# Minibinder design against a Lactobacillus bacteriocin immunity protein

The target was a bacteriocin immunity protein from Lactobacillus, or possibly one domain of it.

Target sequence: MNQRIKSILLSMQTQPDNTGDPEAMTIIDHALIEIEQDIDLNKVVFKLNQEIDNYSLTHDFKLPSTLTKLKIMLDENPNKCTEAGLTGSV

Starting binder sequence: SMLKIFKNLLRYLENFYEESGDKKLKELVDELEEALEKGEGPEVIIEMLRKIAKEIPMVRDFIEKVIAAL

In silico complex, binder last:
Amino acid sequence: MNQRIKSILLSMQTQPDNTGDPEAMTIIDHALIEIEQDIDLNKVVFKLNQEIDNYSLTHDFKLPSTLTKLKIMLDENPNKCTEAGLTGSV
Amino acid sequence: SMLKIFKNLLRYLENFYEESGDKKLKELVDELEEALEKGEGPEVIIEMLRKIAKEIPMVRDFIEKVIAAL
């Protein structure tokens, strides 16, 4: 589980759109650091979602494709299966 | 202005359906767009946004934050 999210975050660090956006890169780096520190995955995902939403709020609701795809994938991961099958809330 | 916020939310939600291909989101976004074009009042638009938040968990928290800030 941590390996899938870590792999995705590492691949996003190398994308050209992302390397030109230091704020988006910082969001990705924060999540990678937390994963390497063995922080609980649910907490990592929760904070990552909050940082993505804050990005949108501070950029006139614009969200680059990299962060949009990340948010979509966070909804699809194994936490989504547990969450989406019951209540749709964490 | 509140209308500008609603139009920005519409664009935000359109971006998500374009990236995800979520057809339920597309239907709800099309309804929201139509209501904005008709000039529906803010209470109607907020209710439609609450419906989207209820049905689309991925954008729920963001929509609720925006509504609370209105």

All structures and effects on binding described here were computed, so they are plausible estimates and not measurements.

Trial 1. Val66Leu was disfavored by the calculation. In the parent (the best design so far), Val66 on helix 4 packed against target Phe61, whereas the variant could not be placed on the target with confidence. Leucine is also hydrophobic but reaches farther, and may have been a poorer fit beside the aromatic ring. Valine was kept.

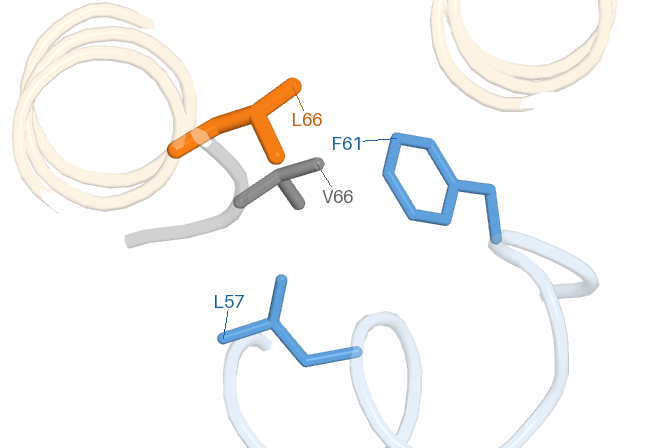
Val66Leu with target Leu57 and Phe61, showing the old side chain in gray, the new one in orange and the target's residues in blue. Each close-up shows one of several predicted models, with close polar atoms joined by dashes; the description keeps to bonds found in a majority of the models.

Trial 2. Arg11Lys left predicted binding about the same. Arg11, on helix 1, had hydrogen-bonded to the backbone of target Asp60 and rested against target Lys62. Lysine preserved the positive charge but made no consistent contact, suggesting that the arginine's interactions added little. The substitution was not adopted.

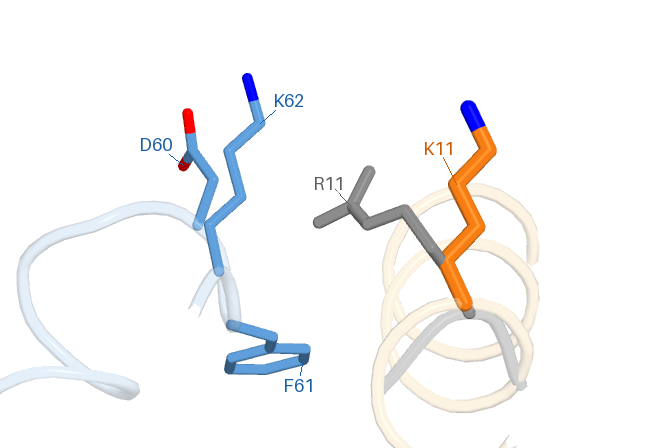
Arg11Lys with target Asp60, Phe61 and Lys62.

Trial 3. With Lys23Glu, predicted binding was essentially unchanged. Neither side chain at this helix 2 position had a lasting contact with the target, which probably explains why a charge reversal was tolerated. The parent stayed as it was.

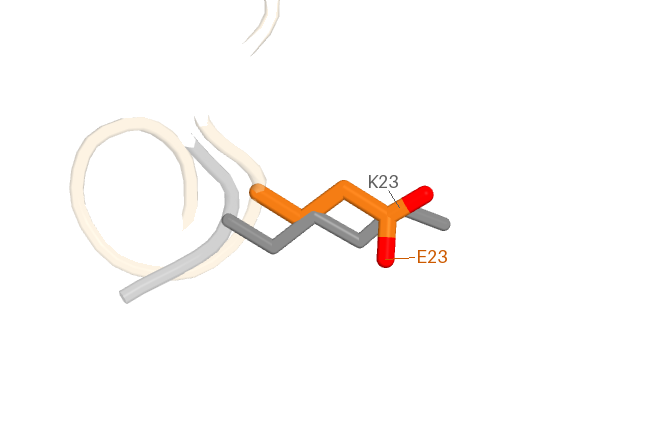
Lys23Glu, with no target residue near enough to be drawn.

Trial 4. Phe16Thr reduced predicted binding and was dropped. The ring of Phe16, on helix 1, had packed against target Leu63, Thr68, Lys71 and Ile72, and without it no reliable binding arrangement emerged. Those residues offer a largely nonpolar surface, including the carbon chain of the lysine, which a small, polar threonine presumably could not cover.

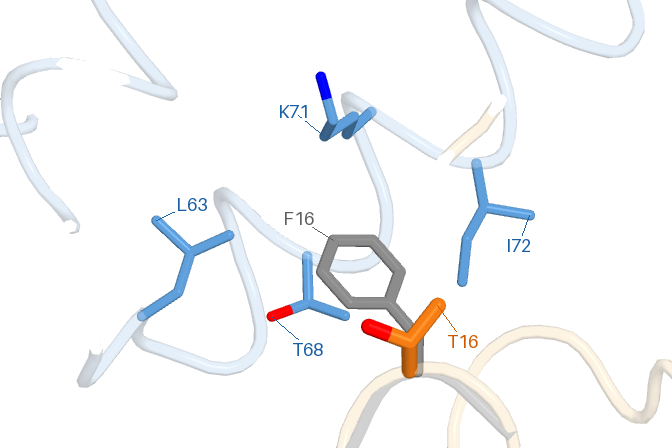
Phe16Thr superimposed on the parent's pose, with target Leu63, Thr68, Lys71 and Ile72.

Trial 5. Lys65Ser gave a large predicted loss. Lys65, on helix 4, had only grazed target Asp53, yet the serine variant had no dependable position on the target. So slight a contact does not explain the size of the loss, although a long, positive side chain may have been useful near the aspartate. Lysine stayed.

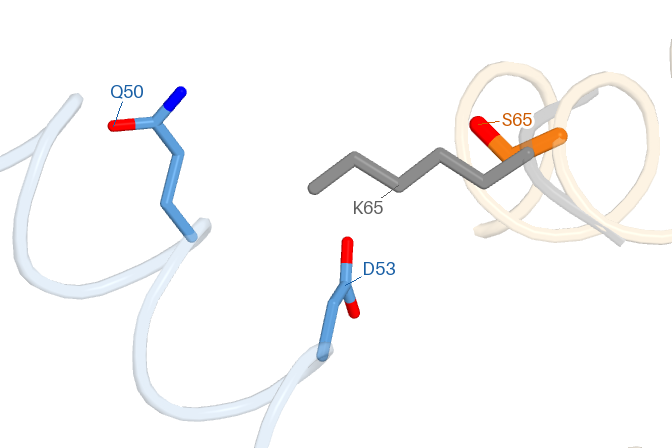
Lys65Ser with target Gln50 and Asp53.

Trial 6. Predicted binding was much weaker with Phe16Glu. The parent's packing against target Leu63, Thr68, Lys71 and Ile72 gave way to an uncertain complex. The loss exceeded that with threonine, plausibly because burying a carboxylate on a nonpolar patch adds the cost of stripping away its water. The variant was discarded.

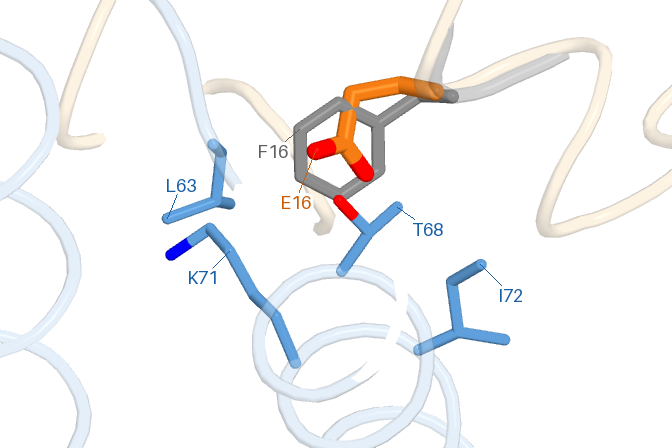
Phe16Glu superimposed on the parent's pose, with target Leu63, Thr68, Lys71 and Ile72.

Trial 7. The calculation disfavored Phe16Val. Valine kept the position hydrophobic, but the binder could no longer be docked convincingly. Hydrophobicity alone therefore seemed insufficient, and spanning the patch from target Leu63 to Ile72 probably took the reach and broad face of the ring. Phe16 was retained.

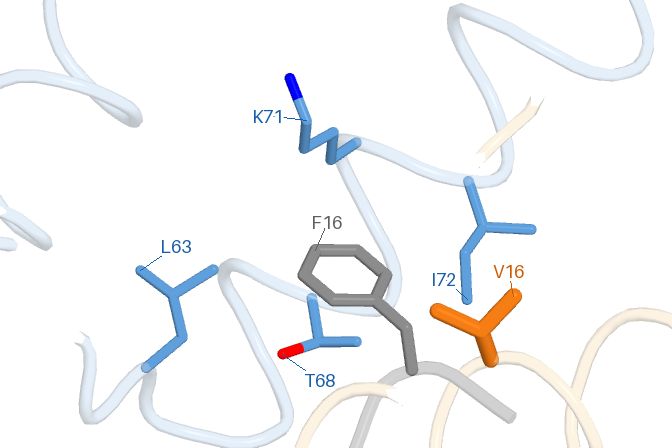
Phe16Val with target Leu63, Thr68, Lys71 and Ile72.

Trial 8. Asn8Val greatly reduced predicted binding and was set aside. Asn8, on helix 1, had lain against target Phe61, while the variant's placement was unreliable. Valine might seem a natural partner for that ring, but a short, branched side chain with no polar group may have been ill suited to a site bordered by target Asp60.

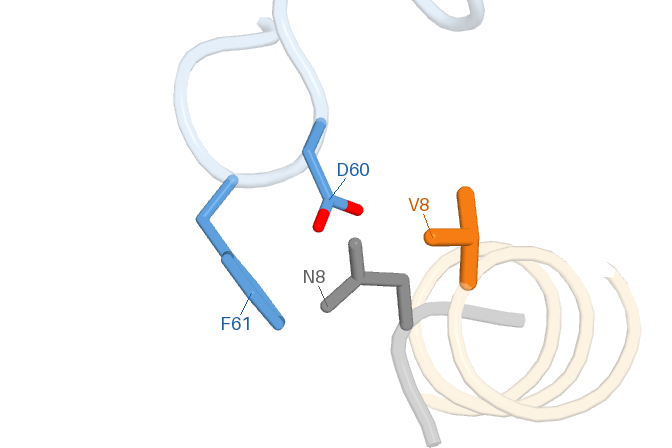
Asn8Val with target Asp60 and Phe61.

Trial 9. Asn8Lys greatly improved predicted binding. Lys8 maintained the contact with target Phe61, and also packed against target Asp60 and formed a salt bridge with it. Lysine apparently offered what valine could not: a flexible carbon chain for the ring and a positive tip for the carboxylate. Binder Arg11 lost its contacts with target Asp60 and Lys62, another sign that they were dispensable. This variant became the parent.

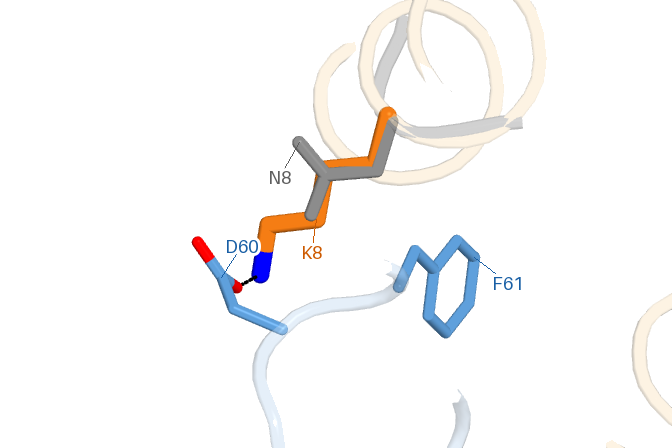
Asn8Lys with target Asp60 and Phe61.

Trial 10. Ile5Thr made no appreciable difference to predicted binding. Both isoleucine and threonine packed against target Phe61 from this helix 1 position. Threonine shares isoleucine's branching near the backbone and has a methyl group, which may have been enough for the contact. Ile5 remained in the parent.

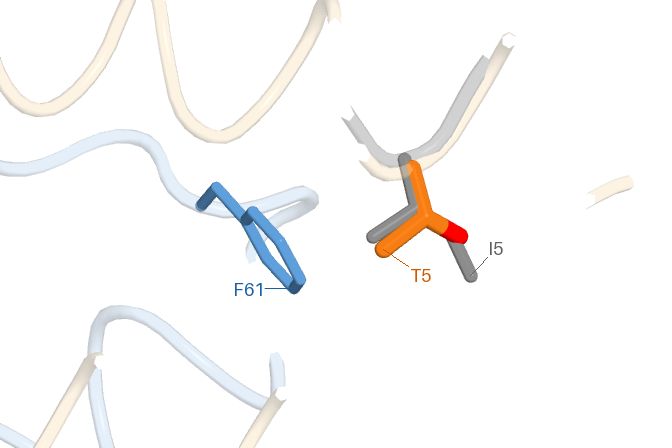
Ile5Thr with target Phe61.

Trial 11. Met58Tyr was favored by the calculation and carried forward. Met58, on helix 4, had packed against target Ile72 and Asp75, with a hydrogen bond from its backbone to target Lys71. Tyrosine kept the packing but not the bond, and binder Tyr12 lost contact with target Ser56. The contacts alone do not account for the gain. One possibility is that a rigid ring with a polar hydroxyl better suited this partly nonpolar, partly charged surface.

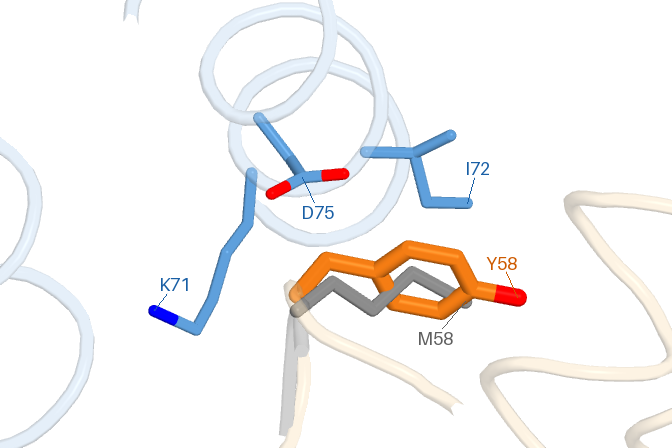
Met58Tyr with target Lys71, Ile72 and Asp75.

Trial 12. Phe16Thr, now on the parent carrying Lys8 and Tyr58, produced a large predicted loss. Where the ring had packed against target Leu63, Thr68, Lys71 and Ile72, threonine only brushed Thr68 and Ile72. The neighboring binder residue, Asn15, also lost its hydrogen bond to target Thr68. Binder Arg11 regained its contacts with target Asp60 and Lys62 and added a salt bridge to Asp60, but these evidently did not compensate. The parent was retained.

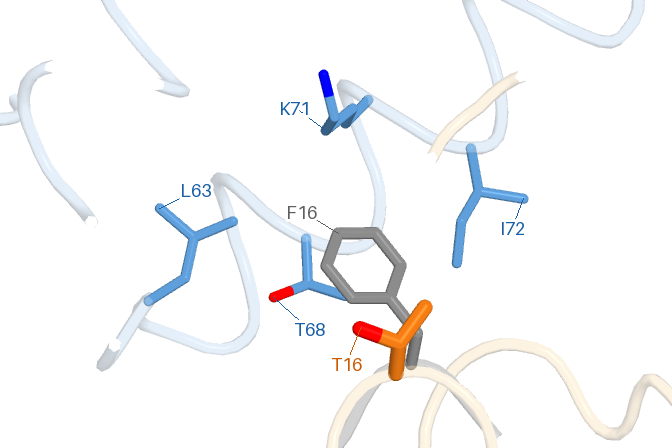
Phe16Thr with target Leu63, Thr68, Lys71 and Ile72.

Trial 13. Predicted binding was stronger with Val29Ile + Pro57Ser + Lys65Arg. Position 29, on helix 2, had no persistent target contact before or after. On helix 4, Ser57 hydrogen-bonded to target Asp75, which proline had scarcely reached, and Arg65 hydrogen-bonded to target Asn54, whereas lysine in this parent had only skimmed target Leu57. Either new bond could have helped, as could a change within the binder, but the gain cannot be assigned to one substitution. All three passed into the new parent.

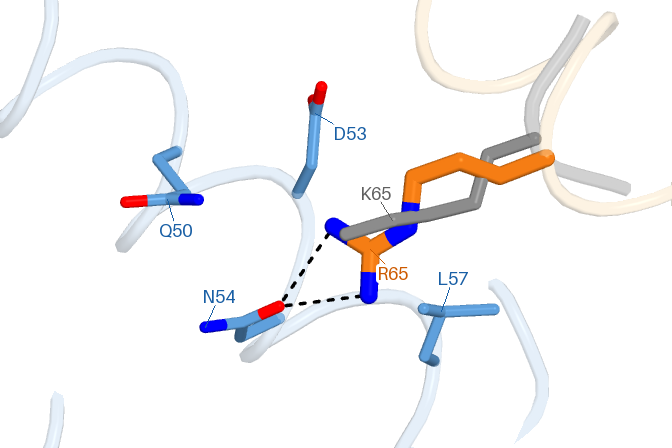
Lys65Arg with target Gln50, Asp53, Asn54 and Leu57.

Trial 14. Phe16Asp was strongly disfavored by the calculation and was not kept. With the ring gone from target Leu63, Thr68, Lys71 and Ile72, the binder had no well-defined placement. Aspartate is both short and charged, so it probably combined poor coverage of the patch with the burial penalty suggested for glutamate.

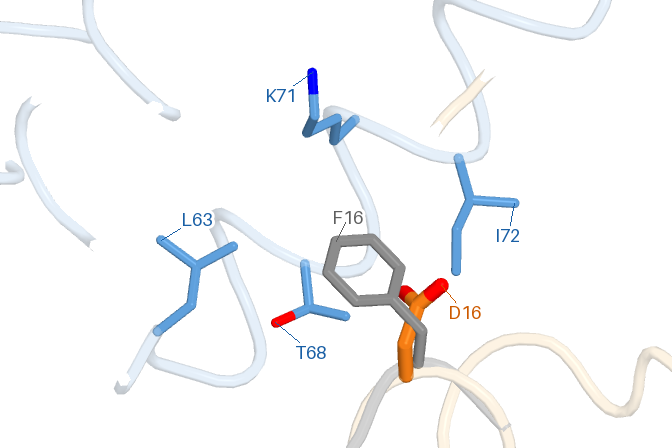
Phe16Asp superimposed on the parent's pose, with target Leu63, Thr68, Lys71 and Ile72.

Trial 15. Phe16Thr, repeated on the parent from trial 13, weakened predicted binding. Threonine again replaced the ring's packing with marginal contacts to target Thr68 and Ile72. Binder Tyr58 gained a hydrogen bond from its backbone to target Lys71, but binder Asn15 lost its bonds to both target Thr68 and the backbone of target Leu63. This suggested that the ring also helped hold its polar neighbor in place. Phe16 stayed.

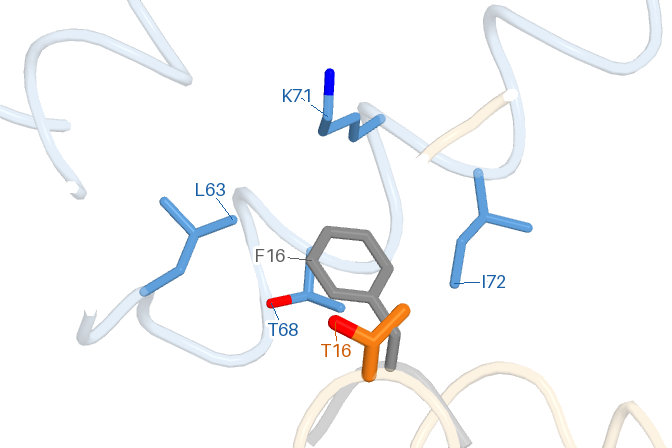
Phe16Thr with target Leu63, Thr68, Lys71 and Ile72.

Trial 16. Ser57Arg brought neither a clear predicted gain nor a loss. In place of serine's hydrogen bond to target Asp75, arginine formed a salt bridge with that residue, hydrogen-bonded to its backbone, and packed against it and target Pro78. The cost of ordering and desolvating a long, charged side chain may have offset the added contacts. Serine was kept.

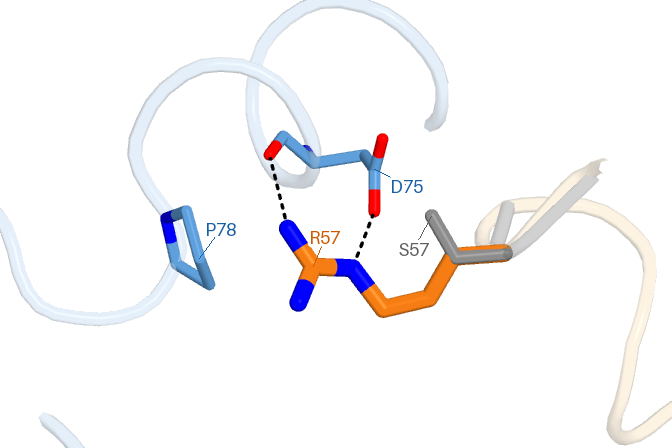
Ser57Arg with target Asp75 and Pro78.

Trial 17. Predicted binding was about the same with Ser57His, which was not adopted. Histidine gave up the hydrogen bond to target Asp75 and made only a glancing contact there. The similar results for serine, arginine and histidine suggested that this bond was not essential.

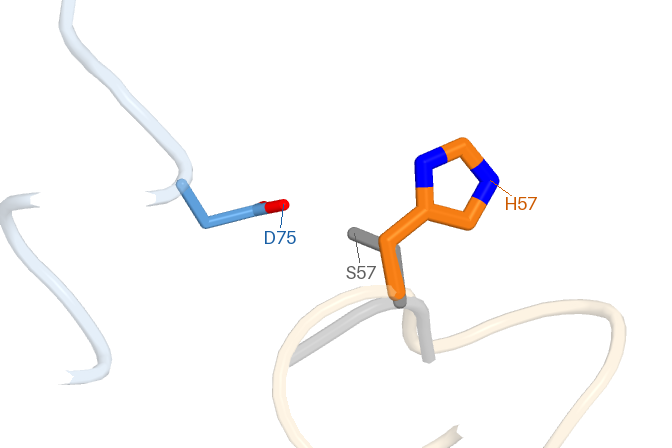
Ser57His with target Asp75.

Trial 18. Leu9Ala left predicted binding effectively unchanged. Leu9, on helix 1, had packed against target Phe61, which alanine hardly reached. Binder Ile5, Lys8, Tyr12, Phe62 and Val66 also surrounded that ring in the parent and may have made the leucine's contribution redundant. Leucine was retained.

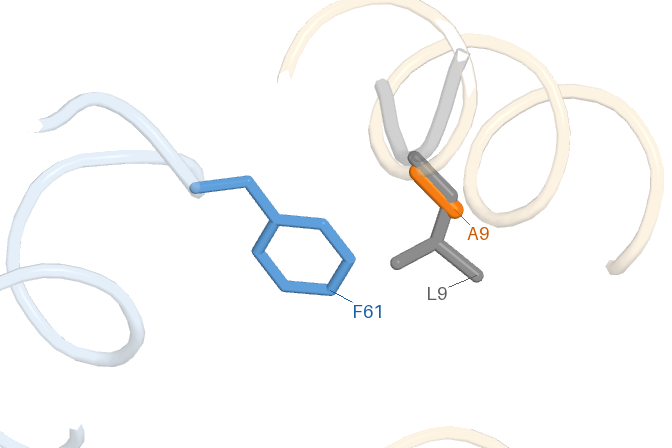
Leu9Ala with target Phe61.

The best design overall came from trial 13 and carried Asn8Lys + Val29Ile + Pro57Ser + Met58Tyr + Lys65Arg. Its predicted binding was much stronger than that of the starting binder, and its interface was modelled with confidence.

Final binder sequence: SMLKIFKKLLRYLENFYEESGDKKLKELIDELEEALEKGEGPEVIIEMLRKIAKEISYVRDFIERVIAAL

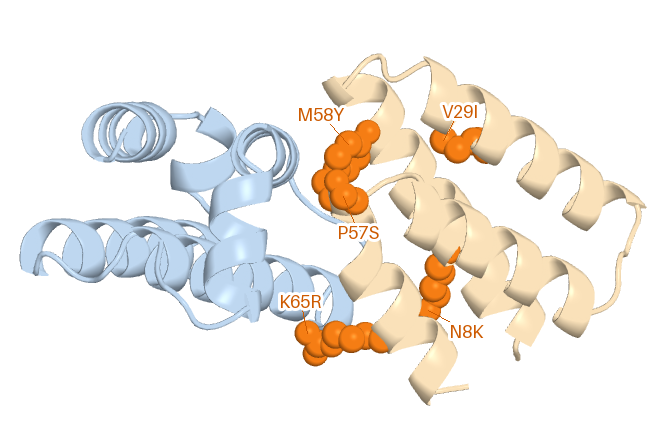
The final complex, with the target in pale blue, the binder in pale orange and the side chains that differ from the start as orange spheres.

Against this target, the predictions favored a binder that covered two largely nonpolar sites with helices 1 and 4. The first, formed by target Leu63, Thr68, Lys71 and Ile72, called for a large hydrophobic side chain at binder position 16, where phenylalanine outperformed every replacement tried. Beside it, binder Asn15 and Glu19 supplied hydrogen bonds, and tyrosine was preferred to methionine at binder position 58. The second site centered on target Phe61, enclosed by binder Ile5, Lys8, Leu9, Tyr12, Phe62 and Val66. The largest predicted gain came here, from a lysine at position 8 that both lay against the ring and paired with target Asp60.

At binder position 65, the predictions supported a long, positive side chain near target Asp53 and Asn54, although arginine was favored only as part of a combined change. They argued against small or acidic residues at binder position 16, valine at 8, serine at 65 and leucine at 66. Binder positions 5, 9, 11, 23 and 57 tolerated the single substitutions tried, and extra contacts at 57 did not by themselves improve predicted binding.